Mutations in a nanobody against a heavy-metal-associated domain

The target is a heavy-metal-associated domain-containing protein from a Spirochaetaceae bacterium.

Target sequence: MEKTLLDMQGGTCTSCSIAIEHFAKRLKGISFVEVDRGKSRIYLEHDGDQANVDKVIEMVQRIGYDAWPAKQAEADQAAPASD

Starting nanobody, numbered sequentially along the chain: QVQLQESGGGLVQAGGSLRLSCAASGTTEPADYEGWYRQAPGKQREWVAGIFMGSIPVYADFVKGRFTISRDNAKNTVFLQMNSLKPEDTAVYYCNRYDMDYDDDEDPWGKGTQVTVSS

Co-folded model of the target and the binder:
Amino acid sequence: MEKTLLDMQGGTCTSCSIAIEHFAKRLKGISFVEVDRGKSRIYLEHDGDQANVDKVIEMVQRIGYDAWPAKQAEADQAAPASD
Amino acid sequence: QVQLQESGGGLVQAGGSLRLSCAASGTTEPADYEGWYRQAPGKQREWVAGIFMGSIPVYADFVKGRFTISRDNAKNTVFLQMNSLKPEDTAVYYCNRYDMDYDDDEDPWGKGTQVTVSS
Repeated sequence: MEKTLLDMQGGTCTSCSIAIEHFAKRLKGISFVEVDRGKSRIYLEHDGDQANVDKVIEMVQRIGYDAWPAKQAEADQAAPASD
Repeated sequence: QVQLQESGGGLVQAGGSLRLSCAASGTTEPADYEGWYRQAPGKQREWVAGIFMGSIPVYADFVKGRFTISRDNAKNTVFLQMNSLKPEDTAVYYCNRYDMDYDDDEDPWGKGTQVTVSS
């Protein structure tokens, strides 16, 4: 299981967060998604297939926002408690 | 293959309303995302509104409650109801869809439908 954190520009509304999370949950290989509107970030847990991460980025861009990878150290720190 | 057809554009006075349609053929199901975009001459195409999984609408900030996106599943058609139109809404409007379950690398744009708002 791999952990990825995306920085995001835009997407501050509740509907946007719900839409992005529901989209990402449908991707094969993504096991967890959480949009943090307060920090403008998207947290993902996945099977290591970068194509799925790229699809999330593309979808955010299609709705007029932007997203890009944060540093891996921040992704590890952002992970919710596994227990 | 899914094909999209935009319609419903026209000439309208400022403050008026238009209802745009995006009919999809080649499928009976909503895409994961369906959206409306617009492009005025000499400007970049910009996002207007979208609907996720046929049920979760999102809007660009400039819409400010003036437009409503919706979907009629029986007709496999997405609508954009545009109210309180302004001259700056003048553009060619395009719809597009994205379905992540398809391993399809084509994402065609149609010819669009012209919306002209006179002052």

All structures and binding changes here are computed predictions, and none is confirmed by measurement.

1. D107Q vs. the starting design: stronger predicted binding. In the binder's CDR3, Asp107 forms a salt bridge with the target's Arg62 but lies near its like-charged Glu58. Neutral Gln107 only grazes Arg62. Relief of repulsion may outweigh the lost bridge, although the binder's Asp104 now approaches Glu58. This variant becomes the reference.

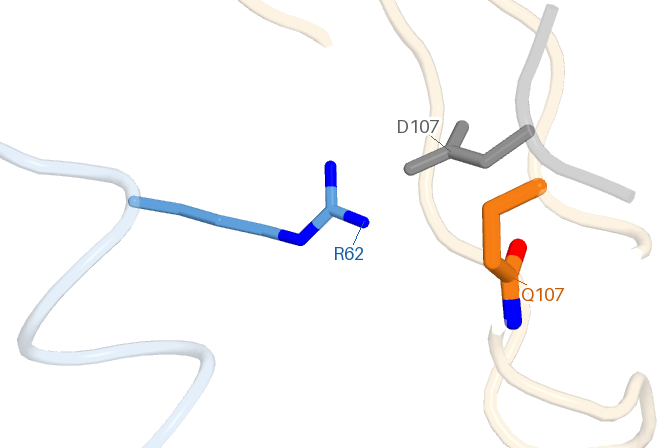
D107Q near target Arg62, with the old side chain gray, the new one orange and target residues blue. Dashes in these pictures mark polar contacts in a single prediction; some don't hold up in repeat predictions, and the text doesn't count them.

2. Modeling suggests that with N96H, also in CDR3, the binder gains affinity. His96 keeps the hydrogen bond that Asn96 makes to the target's Arg62 and also lies against that residue, as the binder's Tyr33 now does. The ring plausibly adds surface without sacrificing polar bonding. N96H joins D107Q in the reference.

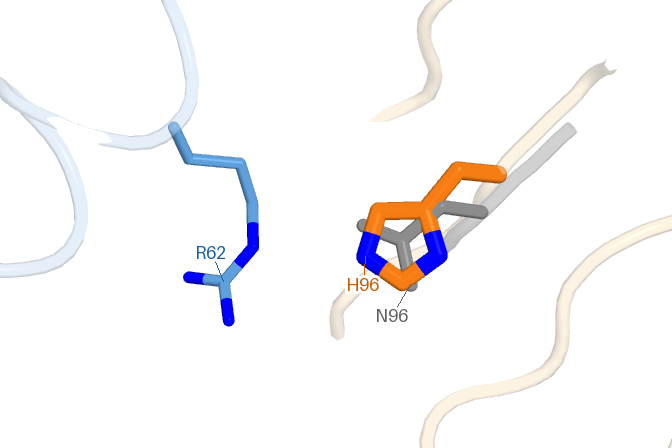
N96H beside target Arg62.

3. With F52Y in CDR2, affinity is expected to fall sharply. The binder's Phe52 rests on a hydrophobic helical patch of the target: Ala19, Phe23, Met59 and Ile63. The tyrosine variant cannot be placed reliably, so its contacts are unknown. The patch may offer a hydroxyl neither room nor a partner.

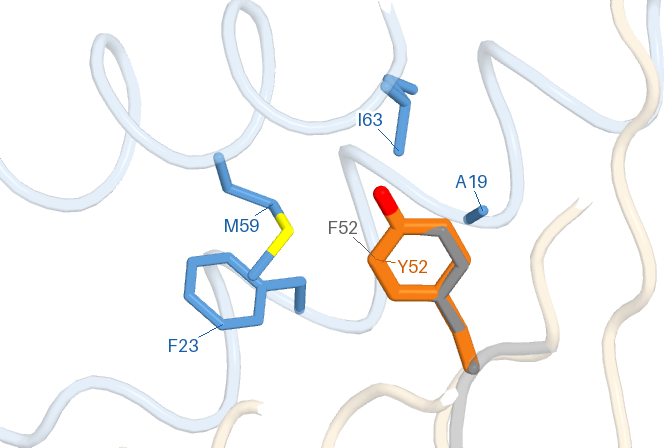
F52Y laid onto the earlier design's pose, with target Ala19, Phe23, Met59 and Ile63.

4. Next is Y33M in CDR1, whose predicted binding is far weaker than the reference's. Tyr33 covers the target's Met59, Arg62 and Ile63, whereas flexible Met33 holds no lasting contact. The binder's Phe52 also loses Phe23, and His96 no longer lies against Arg62, suggesting that the ring supports its neighbors. A new salt bridge from binder Asp104 to Arg62 does not compensate.

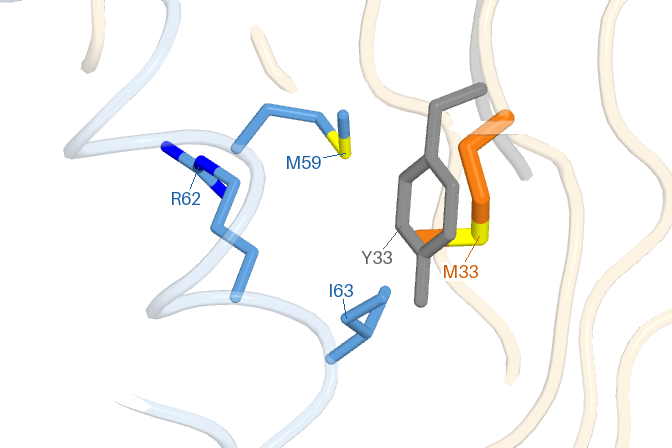
Y33M with target Met59, Arg62 and Ile63.

5. The Y98A variant is predicted to bind much more weakly than the reference. Tyr98 in CDR3 spans the target's Phe23, Met59 and Arg62, while alanine reaches only Arg62. Removing the ring likely leaves a gap over the hydrophobic patch.

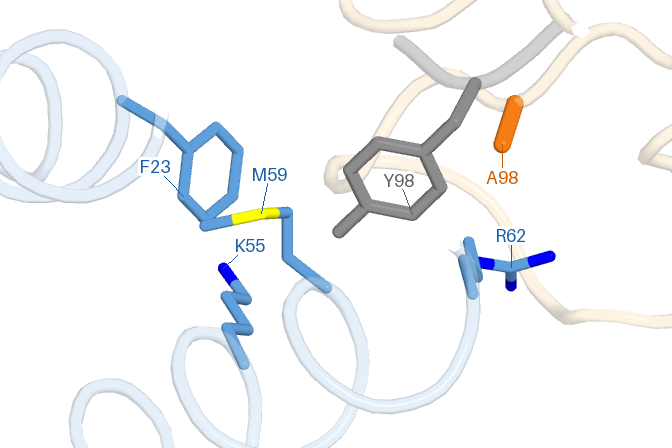
Y98A with target Phe23, Lys55, Met59 and Arg62.

6. Y33F vs. the reference: weaker in the prediction. Phenylalanine keeps this CDR1 position against the target's Met59 and Ile63 but loses Arg62. The penalty is smaller than with methionine, so the ring seems to do much of the work, with the hydroxyl perhaps extending its reach to the arginine.

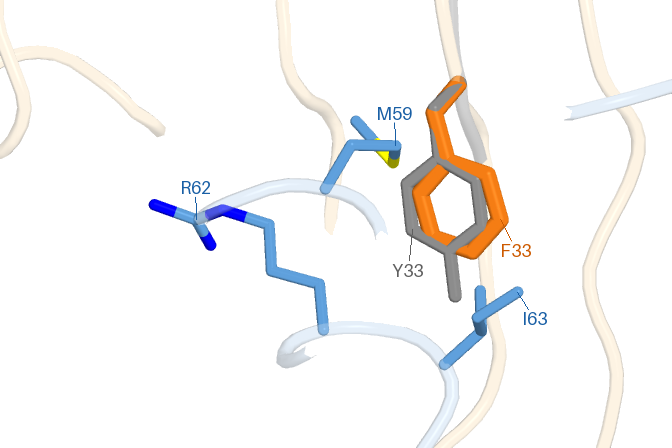
Y33F with target Met59, Arg62 and Ile63.

7. Modeling suggests that after I56D the binder roughly retains its affinity. Ile56 in CDR2 touches the target's Ile18, Ala19 and His22, and aspartate keeps no stable contact. The binder's Tyr33 loses Arg62 and its Met53 loses His22, but its Ser55 meets Ala19, Tyr98 hydrogen-bonds to Glu58 and Asp104 touches Glu58. These shifts may cancel, or the isoleucine may contribute little. The reference keeps Ile56.

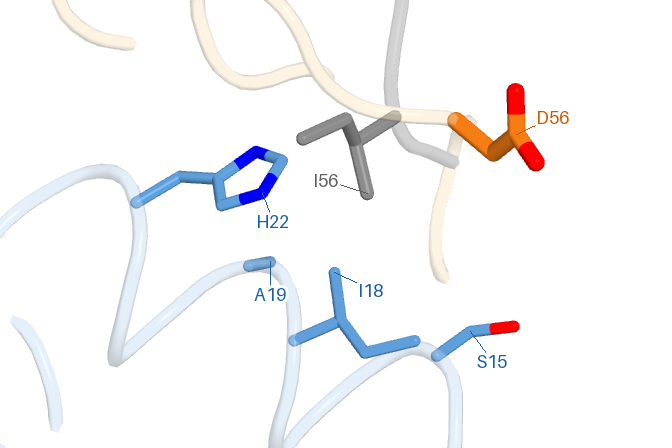
I56D with target Ser15, Ile18, Ala19 and His22.

8. With F52W, affinity is predicted to drop steeply. Tryptophan touches the same target residues as the binder's Phe52, but the contacts around it suffer: binder Ile56 loses Ala19, and Tyr33 and His96 no longer lie against Arg62. The larger ring may wedge the surfaces apart, which would fit a site too tight even for tyrosine.

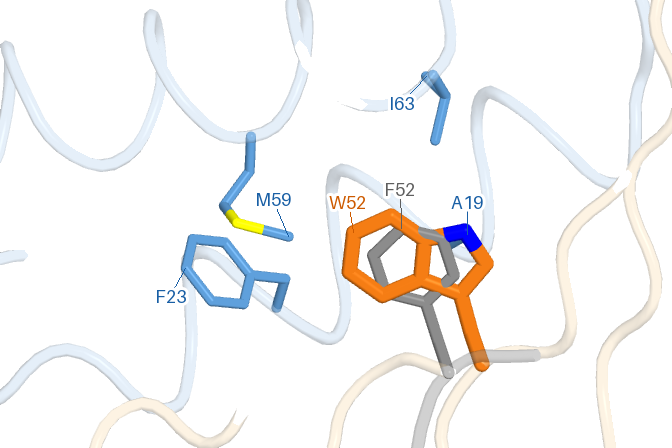
F52W with target Ala19, Phe23, Met59 and Ile63.

9. For P57T in CDR2, computed binding is on par with the reference. Proline and threonine both merely brush the target's Ser15, so this position appears peripheral. The binder's Asp32 loses its contact with the target's Phe23 at no evident cost. The mutation is not carried forward.

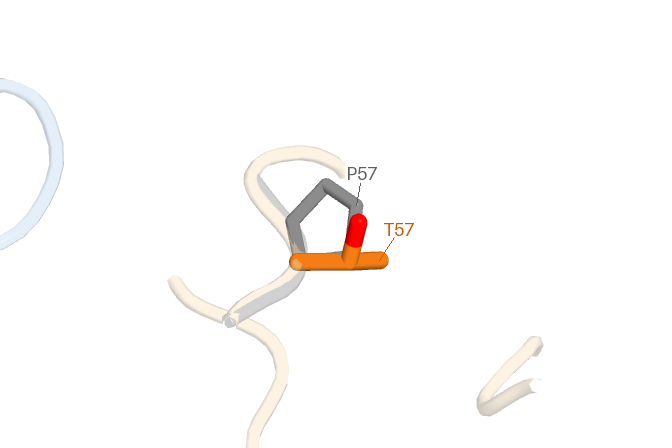
P57T, with no target residue close enough to be drawn.

10. The M100E variant is expected to bind about as well as the reference. Met100 in CDR3 lies against the target's Phe23, Arg26 and the loop residue Leu27. Glutamate keeps only Leu27 of these and forms a salt bridge with the target's Lys55, apparently an even trade of packing for charge pairing. The reference is unchanged.

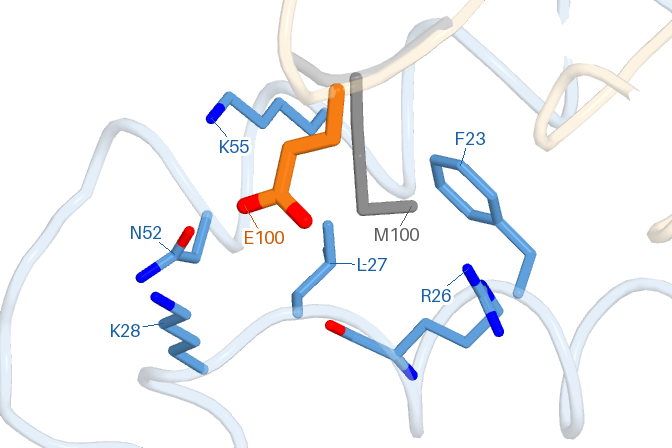
M100E with target Phe23, Arg26, Leu27, Lys28, Asn52 and Lys55.

11. M100H vs. the reference: stronger modeled binding. Histidine gives up the target's Phe23 but keeps Arg26 and Leu27, and its backbone hydrogen-bonds to the target's Lys55. The binder's Asp32, already salt-bridged to Arg26, now also nestles against it. A compact, polar, mostly uncharged ring may suit this mix of basic and hydrophobic residues. M100H enters the reference.

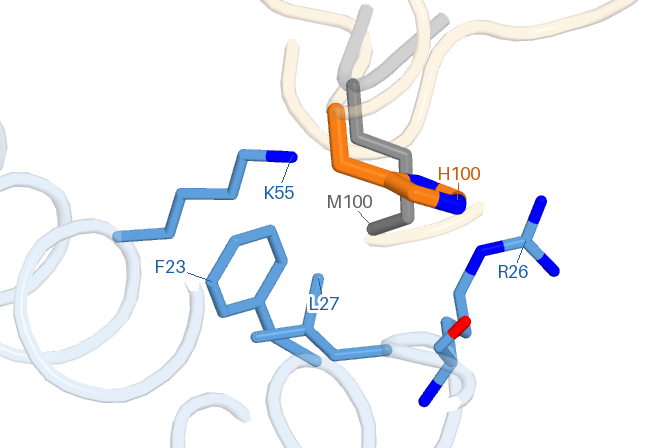
M100H with target Phe23, Arg26, Leu27 and Lys55.

12. Modeling indicates that with Y98V the binder loses a great deal of affinity. Like alanine, valine touches the target's Arg62 but misses Phe23 and Met59. The binder's Tyr33 and His96 also stop lying against Arg62. Hydrophobic character seems insufficient here without the reach of a ring.

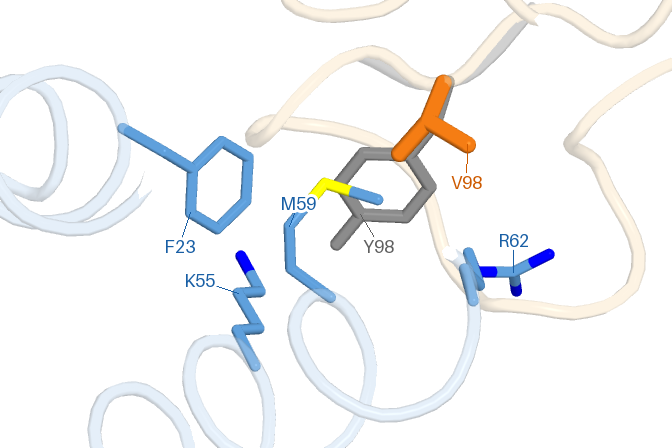
Y98V with target Phe23, Lys55, Met59 and Arg62.

13. With Y33L, affinity is expected to decrease greatly. Leucine retains the target's Met59 but loses Arg62 and Ile63. Elsewhere the binder's His100 gains Phe23, while Asp32 loosens against Arg26, framework Trp47 loses Gly64 and CDR2 Val58 loses Ser15. As with methionine, a nonaromatic side chain appears to unsettle the wider interface.

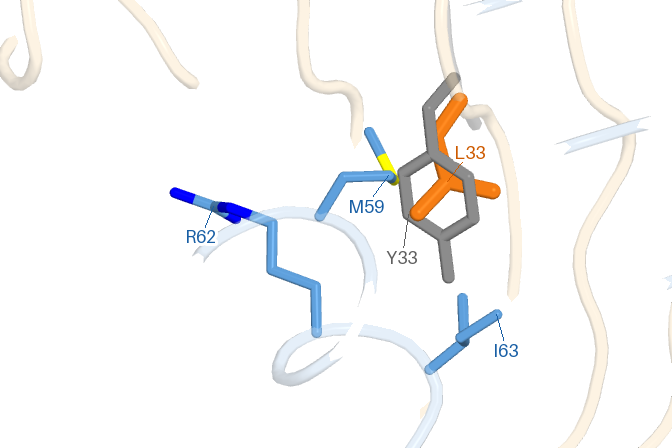
Y33L with target Met59, Arg62 and Ile63.

14. Binding of the H100K variant is predicted to be weaker than the reference's. Lysine preserves the contacts with the target's Arg26 and Leu27 and the backbone hydrogen bond to Lys55, but it brings a positive charge close to Arg26. The binder's Asp32 also fits less closely against that arginine. Repulsion is the likely cost, and the backbone bond does not overcome it.

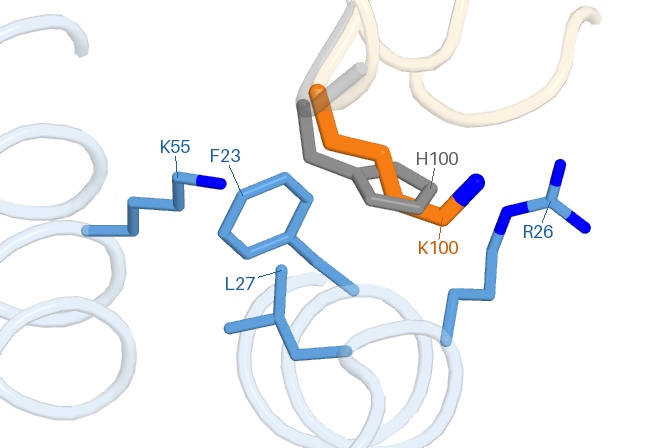
H100K with target Phe23, Arg26, Leu27 and Lys55.

15. The Y98F variant is predicted to bind more weakly than the reference. Phenylalanine still spans the target's Phe23, Met59 and Arg62, which may be why it costs less than alanine or valine. However, the binder's Tyr33 and His96 cease to lie against Arg62. The hydroxyl may help organize this group, though the contacts do not show how.

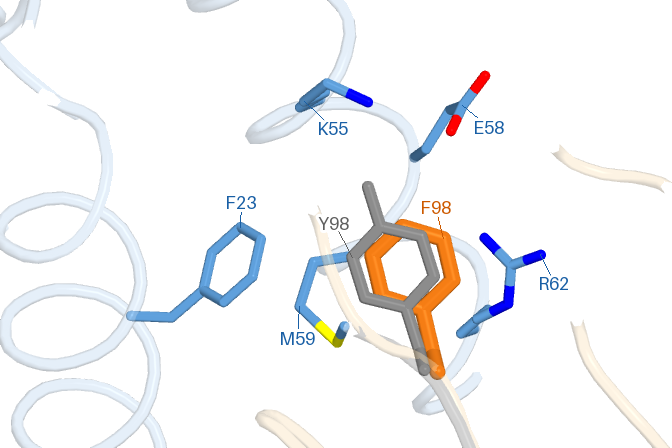
Y98F with target Phe23, Lys55, Glu58, Met59 and Arg62.

16. F52L vs. the reference: far weaker predicted binding. Leucine reaches the target's Ala19 and Met59 but not Phe23 or Ile63. The binder's His100 picks up Phe23, while Asp32 loosens against Arg26. Leucine seems to underfill a site that tyrosine and tryptophan may crowd.

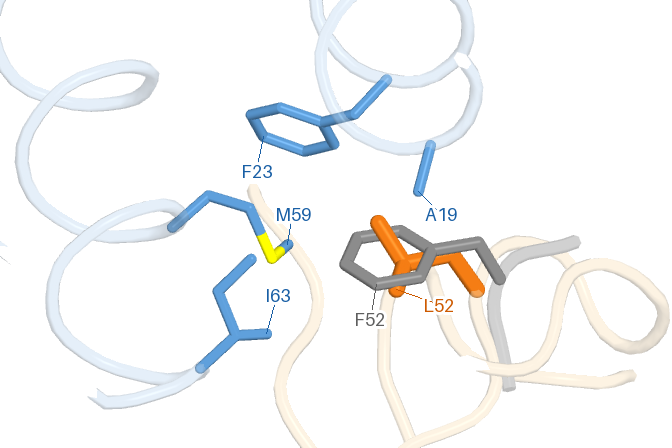
F52L with target Ala19, Phe23, Met59 and Ile63.

The best design overall is variant 11, which carries D107Q, N96H and M100H. It has a confidently modeled interface and is predicted to bind far more strongly than the starting nanobody.

Final sequence: QVQLQESGGGLVQAGGSLRLSCAASGTTEPADYEGWYRQAPGKQREWVAGIFMGSIPVYADFVKGRFTISRDNAKNTVFLQMNSLKPEDTAVYYCHRYDHDYDDDEQPWGKGTQVTVSS

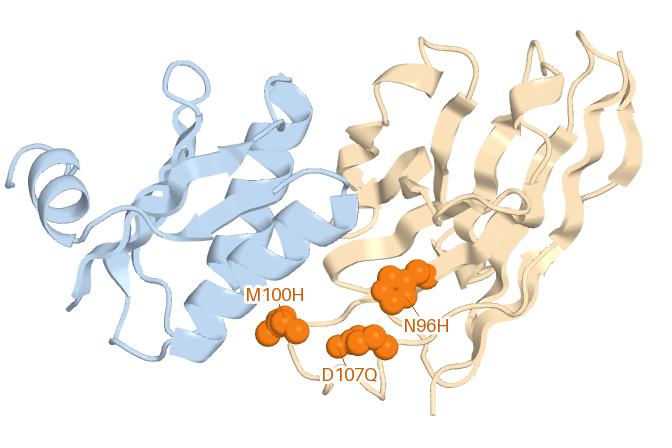
The whole final complex, with the target pale blue, the binder pale orange and the side chains that differ from the start as orange spheres.

Against this target, the predictions favor an aromatic core over the helical surface formed by Ala19, Phe23, Met59, Arg62 and Ile63. Binder position 52 needs phenylalanine, with larger, smaller and hydroxyl-bearing replacements all faring badly. Positions 33 and 98 prefer tyrosine, lose some predicted affinity with phenylalanine and lose much more with the nonaromatic residues tried.

Around that core, the predictions favor histidine at binder position 96 against the target's Arg62, histidine at 100 beside Arg26 and Leu27, and neutral glutamine at 107, where aspartate lies near Glu58. Binder positions 56 and 57 tolerate the substitutions tried. The binder's Asp32, Tyr37, Trp47, Met53 and Val58 also contact the target, but their preferences are untested. The things to avoid are reshaping the core rings, placing a positive charge beside the target's Arg26, and assuming that a salt bridge will by itself improve predicted binding.